Engineer: The binder covers a mostly helical surface of an EAL domain-containing protein, along with some neighbouring loops.

The target is: MDRPSVLFDESNCDECACGNGLDFSFSFAFQPIVDATNKTVFAYEALVRGTEGQGAMTVLDKVNSQNQYAFDQICRVKAVKLASRLDMKAMLSINFMPNAVYQAEYCIRTTLAAAKTYNFDTRKIIFEVVEGEEMTSVDHLTSIIEAYQSMGFSTAIDDFGAGYSRYNLMISSPPDLLKLDMGLVRNIHAEPNKQAVVSGIITMMRQLGGRIVAEGVETPEEYFWFRSQGIALYQGYLFAKPGFECLPEPVFPD

The starting minibinder is: MSEEDRQRIINVSDLVFERFGVEVNEEFINSFSDDQLEIILKFIDSYAELYGDPDFEQIDDFFDFSPLLFAIFVMLDDGVEIDVEDFIELLQ

Backbone model:
Amino acid sequence: MDRPSVLFDESNCDECACGNGLDFSFSFAFQPIVDATNKTVFAYEALVRGTEGQGAMTVLDKVNSQNQYAFDQICRVKAVKLASRLDMKAMLSINFMPNAVYQAEYCIRTTLAAAKTYNFDTRKIIFEVVEGEEMTSVDHLTSIIEAYQSMGFSTAIDDFGAGYSRYNLMISSPPDLLKLDMGLVRNIHAEPNKQAVVSGIITMMRQLGGRIVAEGVETPEEYFWFRSQGIALYQGYLFAKPGFECLPEPVFPD
Amino acid sequence: MSEEDRQRIINVSDLVFERFGVEVNEEFINSFSDDQLEIILKFIDSYAELYGDPDFEQIDDFFDFSPLLFAIFVMLDDGVEIDVEDFIELLQ
């Protein structure tokens, strides 16, 4: 039977059974987050793709305020299913939708069910919290991080940048991982102001007991600067590009 | 499976799925096999035995029941065999 499922039927026409189920299908690519000290894969980040490997925007452009919760739940179930099917031994990192506001409690229960069904260890799941164009309250984000950690999940904050309110989140409930925005990483070896800012962030996270991921690393010079600062976790094309429905093996420059 | 059972699945699932932007009607439910619908019905009935019929005016009922029911539908729609007892266990 080659027909799409009712939940994933991609129909937006007035003449079809529009509005029955989620009207599009999707899959994932995986990109390694590597431990360059041990030369191992720490985690794979699940990145939304069209069913034939199309970029994330071909899927995300169909997400709106009416379907975002269904999309988020389906993301959790399908990401865990695919990770299990690929026999992923490393941690699985799953994103919240960019700019989506939804109830985190949905993810907790659905992810537990998916992990149990697909025999994936919940302790190997990282939830990446992405702040959208509007600020989520610090109290809300704190409760999310605390709830996920209490259930055995790891937590990460993505796109860390300038902002007094983001530092308040670090005070209230520090995440297990902080992912440095690509804008801070790019050309850091040659930019003293970036070096000063990032060195401060590294010191802060060390004292809070969390770890830093340098993301978007594309050059050996960027990597060597972070390595000189004692950073072990990296993500970027220098190590591996995302692989559609597969687990790429990274290359280490040294 | 009886028409009353099918209608019960529709009624409960439509309340849950309204929050997810998904309409549940006879056409939607008919896309599932009777074996799949029995799994769904067992989950609904197990919740009802523990807590009474779902009251989605209370947020706690929504978070205890709705995400698990939705996940069951997603997994069944994907053709996955599930052990409904694992989901019932999560209700408690």
């Amino acid at each position: 039977m080659d027909r799409p499922s009712v939940l994933f039927d991609e129909s937006n026409c007035d003449e079809c059974a529009c509005g029955n189920g989620l009207d599009f299908s999707f899959s994932f690519a995986f990109q390694p987050i590597v431990d360059a000290t041990n030369k191992t894969v720490f985690a794979y980040e699940a990145l939304v793709r069209g069913t034939e490997g199309q970029g994330a925007m071909t899927v995300l452009d169909k997400v709106n305020s009416q379907n975002q919760y269904a999309f988020d739940q389906i993301c959790r179930v399908k990401a865990v299913k695919l990770a299990s099917r690929l026999d992923m031994k490393a941690m699985l990192s799953i994103n919240f939708m960019p700019n989506a506001v939804y109830q985190a409690e949905y993810c907790i229960r659905t992810t537990l069910a998916a992990a149990k069904t697909y025999n994936f260890d919940t302790r190997k799941i990282i939830f990446e919290v992405v702040e959208g164009e509007e600020m989520t309250s610090v109290d809300h984000l704190t409760s999310i991080i605390e709830a996920y950690q209490s259930m055995g999940f790891s937590t990460a904050i993505d796109d860390f940048g300038a902002g007094y309110s983001r530092y308040n989140l670090m005070i209230s409930s520090p995440p297990d991982l902080l992912k440095l925005d690509m804008g801070l990483v790019r050309n850091i070896h040659a930019e003293p102001n970036k070096q000063a800012v990032v060195s401060g962030i590294i010191t802060m996270m060390r004292q809070l007991g969390g770890r830093i991921v340098a993301e978007g690393v594309e050059t050996p010079e960027e990597y060597f600067w972070f390595r000189s600062q004692g950073i072990a976790l990296y993500q970027g094309y220098l190590f591996a590009k995302p692989g559609f429905e597969c687990l790429p093996e990274p290359v280490f420059p040294d | 499976m009886s028409e009353e059972d099918r209608q019960r699945i529709i009624n409960v699932s439509d309340l849950v799925f309204e929050r997810f932007g998904v309409e549940v009607n006879e056409e939607f439910i008919n896309s599932f096999s009777d074996d799949q619908l029995e799994i769904i019905l067992k989950f609904i009935d197990s919740y009802a035995e523990l807590y009474g019929d779902p009251d989605f005016e209370q947020i706690d009922d929504f978070f205890d029941f709705s995400p698990l029911l939705f996940a069951i539908f997603v997994m069944l729609d994907d053709g996955v065999e599930i052990d409904v007892e694992d989901f019932i266990e999560l209700l408690q």

How do they meet?

Analyst: Mainly through the binder's fourth and fifth helices, which lie across hydrophobic target residues bordered by lysines and arginines. Every structure and binding change here is computed, not measured. Each candidate is compared with the reference, the best design so far.

Engineer: Binder L68 rests against target R109. What does L68M do?

Analyst: It is predicted to impair binding. No reliable pose emerges, so the cause is unclear, though flexible methionine may fit less snugly than branched leucine.

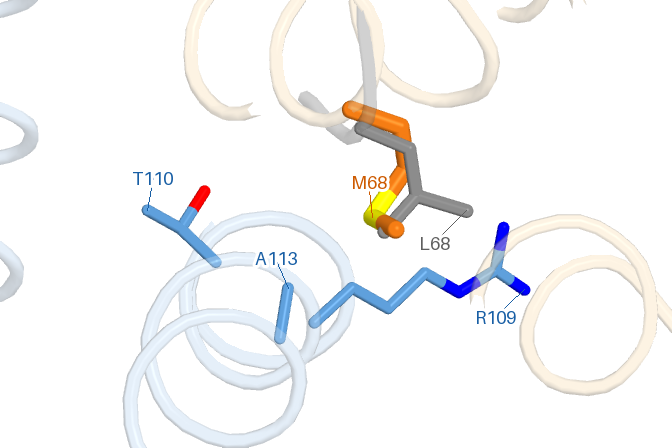
L68M near target R109, T110 and A113, with the old side chain gray, the new one orange and target residues blue, as in all close-ups. Throughout, dashed lines are the polar contacts of just the one model drawn; the text follows the consensus of the predictions, so the two can differ.

Engineer: And F63Y, where the phenylalanine lies against target Q103 and Y106?

Analyst: Predicted binding is about the same, so the reference stays. The tyrosine meets target Y102 and Y106, and this pose seems to tolerate its hydroxyl.

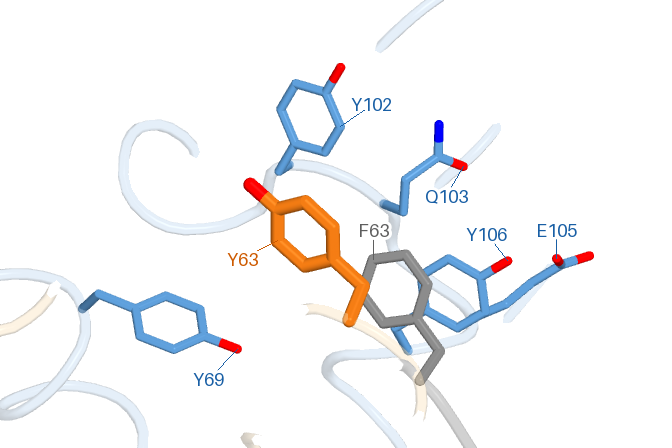
F63Y with target Y102, Q103 and Y106.

Engineer: Take F20I with M75W. Binder F20 touches target Y69, A70 and Q73, while M75 sits among target V77, A113, A114, T117 and Y118.

Analyst: The pair is expected to hurt, and its pose is uncertain. Tryptophan may crowd the methionine's pocket, or isoleucine may cover less than the ring did; the effects can't be separated.

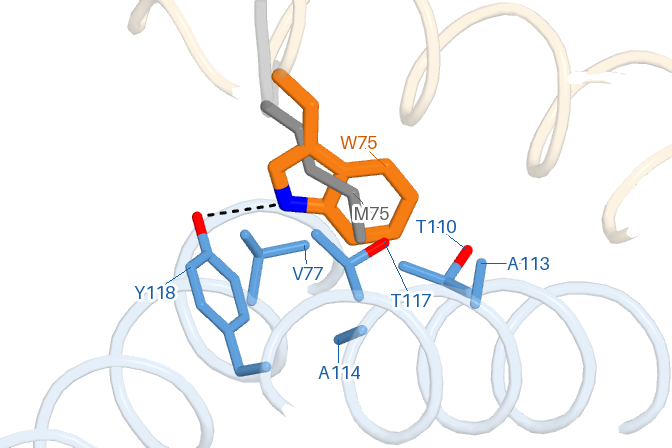
M75W among target V77, A113, A114, T117 and Y118.

Engineer: What about V22K and E23V in a binder loop? V22 touches target G21, and E23 has no lasting contact.

Analyst: Little change is predicted, and neither is kept. The pose shifts, with the lysine still on target G21 and the valine only grazing target F8.

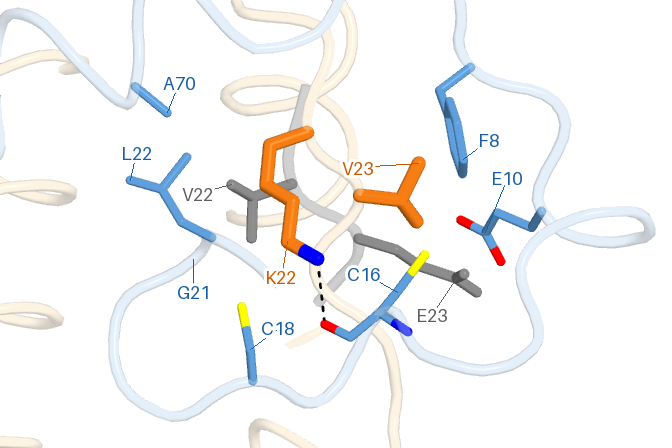
V22K and E23V near target F8, G21 and L22.

Engineer: F70L changes a fourth-helix residue that lies on target A70, Q73 and I74.

Analyst: It is predicted to improve binding, and becomes the reference. Leucine keeps those partners while the binder resettles, bringing its D60 to target Y106 and its F63 to target Y69, though some contacts are lost. The smaller hydrophobic side chain may let the helix seat better.

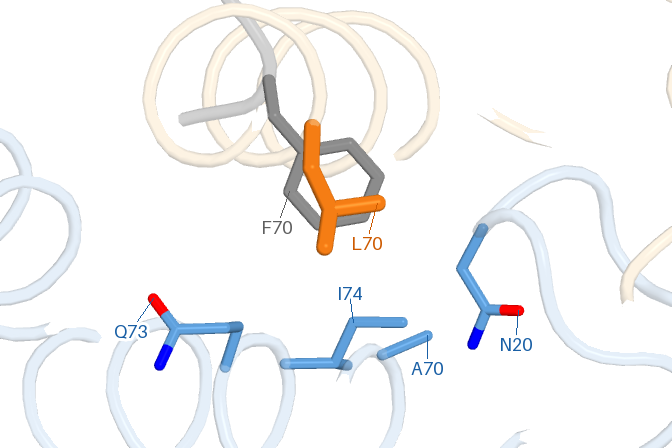
F70L against target A70, Q73 and I74.

Engineer: Binder D64 makes a salt bridge and a backbone hydrogen bond with target R109. How does D64N fare?

Analyst: It is expected to help greatly, and is carried forward. Asparagine gives up the salt bridge but hydrogen-bonds to R109, keeps the backbone bond and packs against target Y106. Binder D60 also reaches target Y102. A neutral amide is probably easier than a carboxylate to bury beside an aromatic ring.

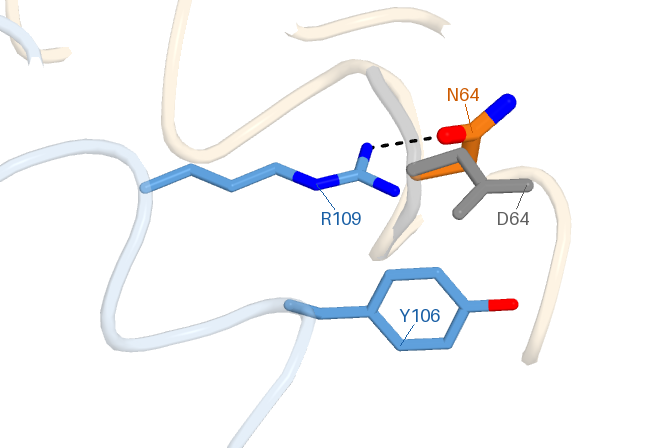
D64N beside target Y106 and R109.

Engineer: Suppose G21D comes with M75F. The binder's glycine skims target G21, L22, Q66 and N67, and the methionine lies on target V77, A114, T117 and Y118.

Analyst: Together they are predicted to impair binding severely. Phenylalanine keeps those partners and adds target A113, while aspartate just brushes target R3 and Q66. The pose moves, and binder D60 leaves target Y102. A rigid ring in the pocket or a loop deprived of glycine's flexibility could be responsible.

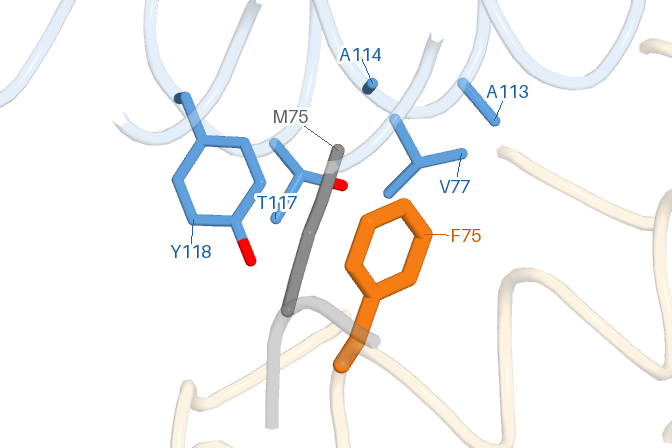
M75F among target V77, A113, A114, T117 and Y118.

Engineer: And R8Y with D86F? Binder R8 has no stable contact, and D86, on the fifth helix, forms a salt bridge with target K116.

Analyst: This candidate is expected to help, so both edits join the reference. The tyrosine makes no lasting contact, while phenylalanine lies on target A113 and K116. In the shifted pose, binder D78 gains a salt bridge to target R85 and a hydrogen bond to target Y118. The ring plausibly suits alanine's methyl group and lysine's hydrocarbon stem, but neither edit is tested alone.

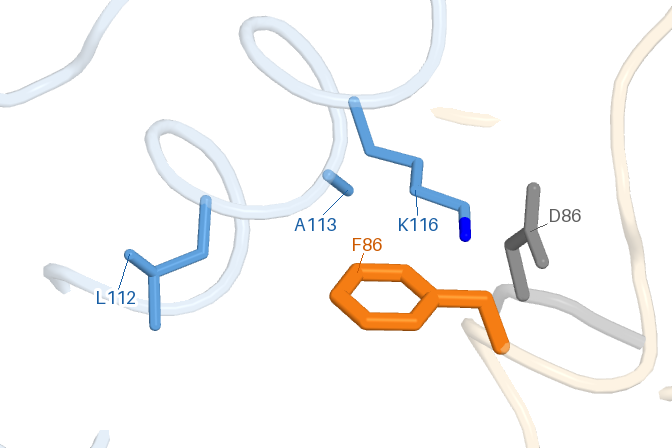
D86F beside target L112, A113 and K116.

Engineer: Does N25D matter, at a binder loop position with no steady partner?

Analyst: Predicted binding hardly moves. The aspartate finds no partner either, and isn't kept.

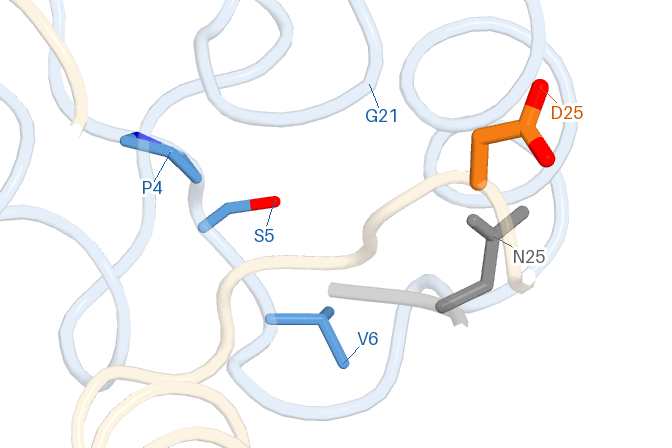
N25D near target P4, S5, V6 and G21.

Engineer: D14N removes a first-helix charge that has no regular contact with the target.

Analyst: It is expected to be neutral, probably because asparagine doesn't engage the target either. The reference stands.

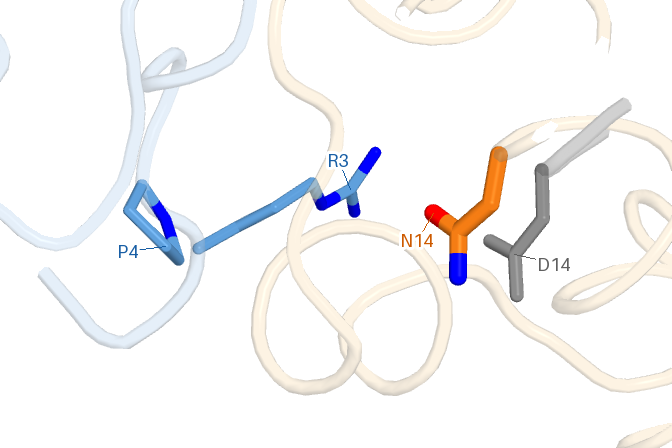
D14N near target R3 and P4.

Engineer: Binder E18 has a backbone hydrogen bond with target Q66. What happens with E18D?

Analyst: No real change is predicted, so glutamate stays. The bond survives, apparently indifferent to the shorter side chain.

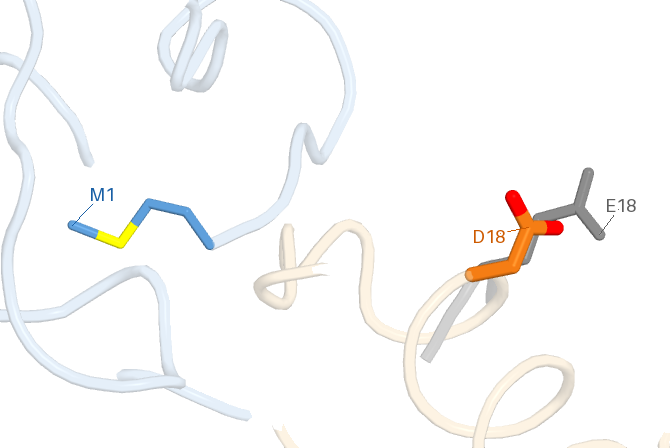
E18D near target M1.

Engineer: What does F63Y do on this reference? The phenylalanine now meets target Y69, Y102 and Y106, with a backbone hydrogen bond to target R109.

Analyst: Here it is predicted to impair binding. Tyrosine keeps the aromatic neighbours, but the pose shifts and the backbone bond goes. Binder D60 also loses target Y102, and binder D78 loses target R85. The hydroxyl tolerated earlier may be harder to accommodate in this more enclosed site.

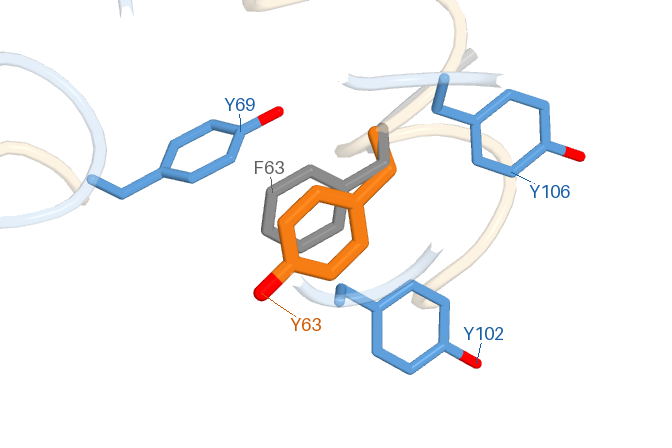
F63Y among target Y69, Y102 and Y106.

Engineer: Consider G21F with D60Y. The binder's glycine lightly touches target L22, Q66 and N67, and D60 packs against and hydrogen-bonds to target Y102.

Analyst: They are expected to hurt badly. Phenylalanine rests on target Q66, and tyrosine on target Y106 instead of Y102. As the binder moves, its E18 and D78 lose their hydrogen bonds to target Q66 and Y118. Either bulky ring could be displacing it.

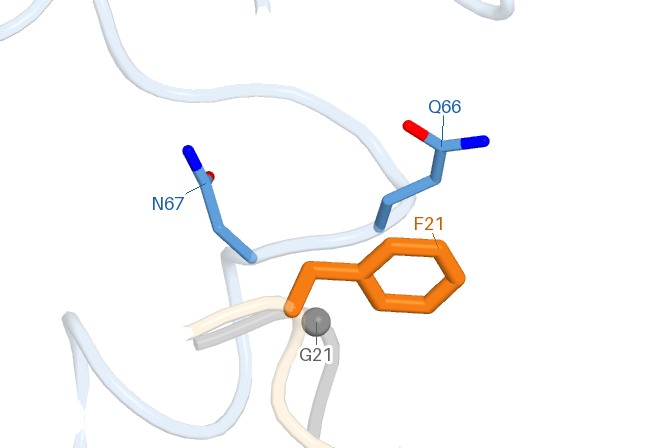
G21F beside target Q66 and N67.

Engineer: And D60F alone, replacing that same partner of target Y102?

Analyst: A large loss of binding is predicted. The phenylalanine has no steady contact, and the shifted pose takes binder I59 off Y102 too. Aspartate's hydrogen bond probably anchors this end of the helix, which would fit the D60Y candidate as well.

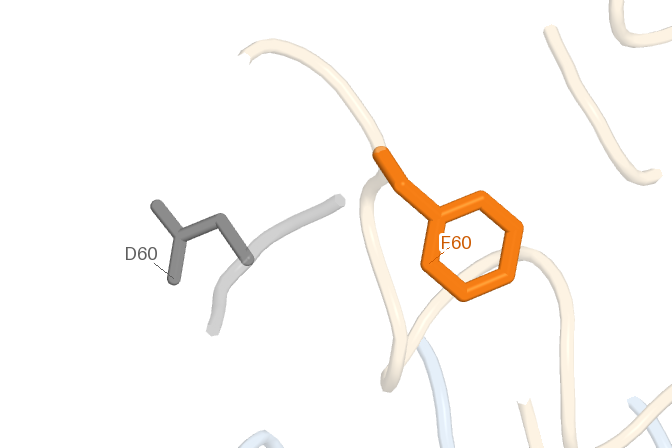
D60F, with the old binder laid onto the new pose and no target residue near enough to draw.

Engineer: Binder V22 now leans on target F24. What about V22I?

Analyst: Predicted binding stays level, and the edit isn't kept. The pose adjusts so that isoleucine meets target A70, while binder L70 loses target F24.

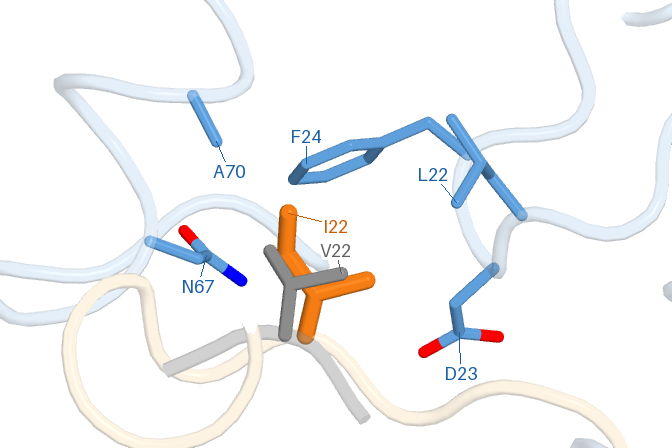
V22I near target F24, N67 and A70.

Engineer: I10Q and V24Y both change binder residues without lasting contacts.

Analyst: They are expected to make little difference, and the reference holds. Glutamine stays unengaged and tyrosine reaches target L22, but binder V22, L70 and V74 slide off target F24. Gains and losses may cancel.

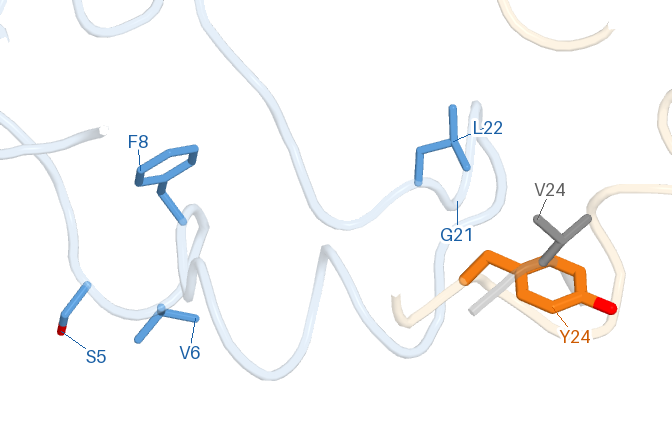
V24Y near target F8, G21 and L22.

Engineer: What of D14N with D35E, on the first and third helices? Neither aspartate holds on to the target.

Analyst: Binding is predicted to be essentially unchanged. Neither replacement makes steady contact, and neither is kept.

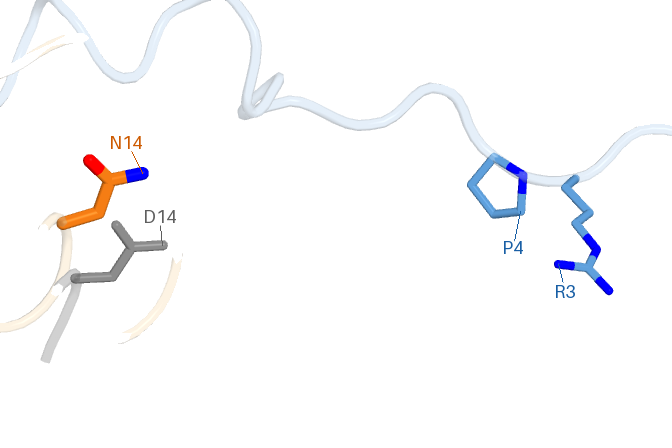
D14N near target R3 and P4.

Engineer: Which design comes out best overall?

Analyst: The one carrying F70L, D64N, R8Y and D86F. It is predicted to bind far better than the start, with a confidently modelled interface.

Its sequence is: MSEEDRQYIINVSDLVFERFGVEVNEEFINSFSDDQLEIILKFIDSYAELYGDPDFEQIDDFFNFSPLLLAIFVMLDDGVEIDVEFFIELLQ

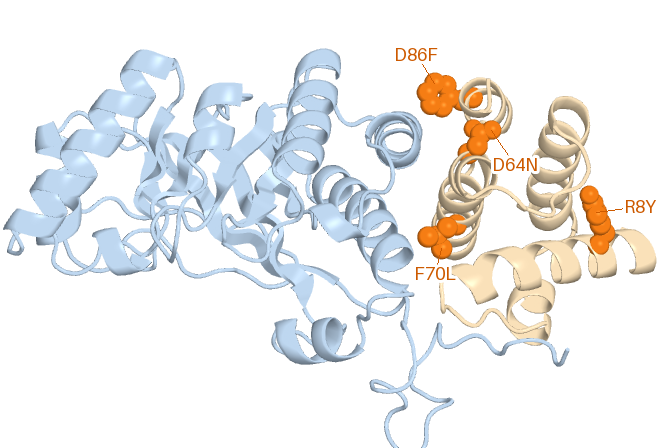
The final complex, with the target pale blue, the binder pale orange and side chains that differ from the start as orange spheres.

Engineer: So what does this target want from a binder?

Analyst: The predictions favor a fourth helix with well-fitted hydrophobic side chains: F63 among the target's tyrosines, L68 on target R109 and T110, L70 on target F24, A70 and I74, and M75 between target V77 and Y118. Polar partners complete it, with aspartate at binder position 60 for target Y102, neutral asparagine at 64 for target Y106 and R109, and aspartate at 78 for target K81 and R85. On the fifth helix, binder F86 and F87 cover target A113, although F86 shares its credit with Y8.

They argue against rings at binder position 60, methionine at 68, and tyrosine at 63 once its site is enclosed. Replacing binder G21 or putting a ring at 75 also looks risky, though those edits appear only in pairs. Modest edits at binder positions without steady contacts, such as 14 and 25, are expected to change little.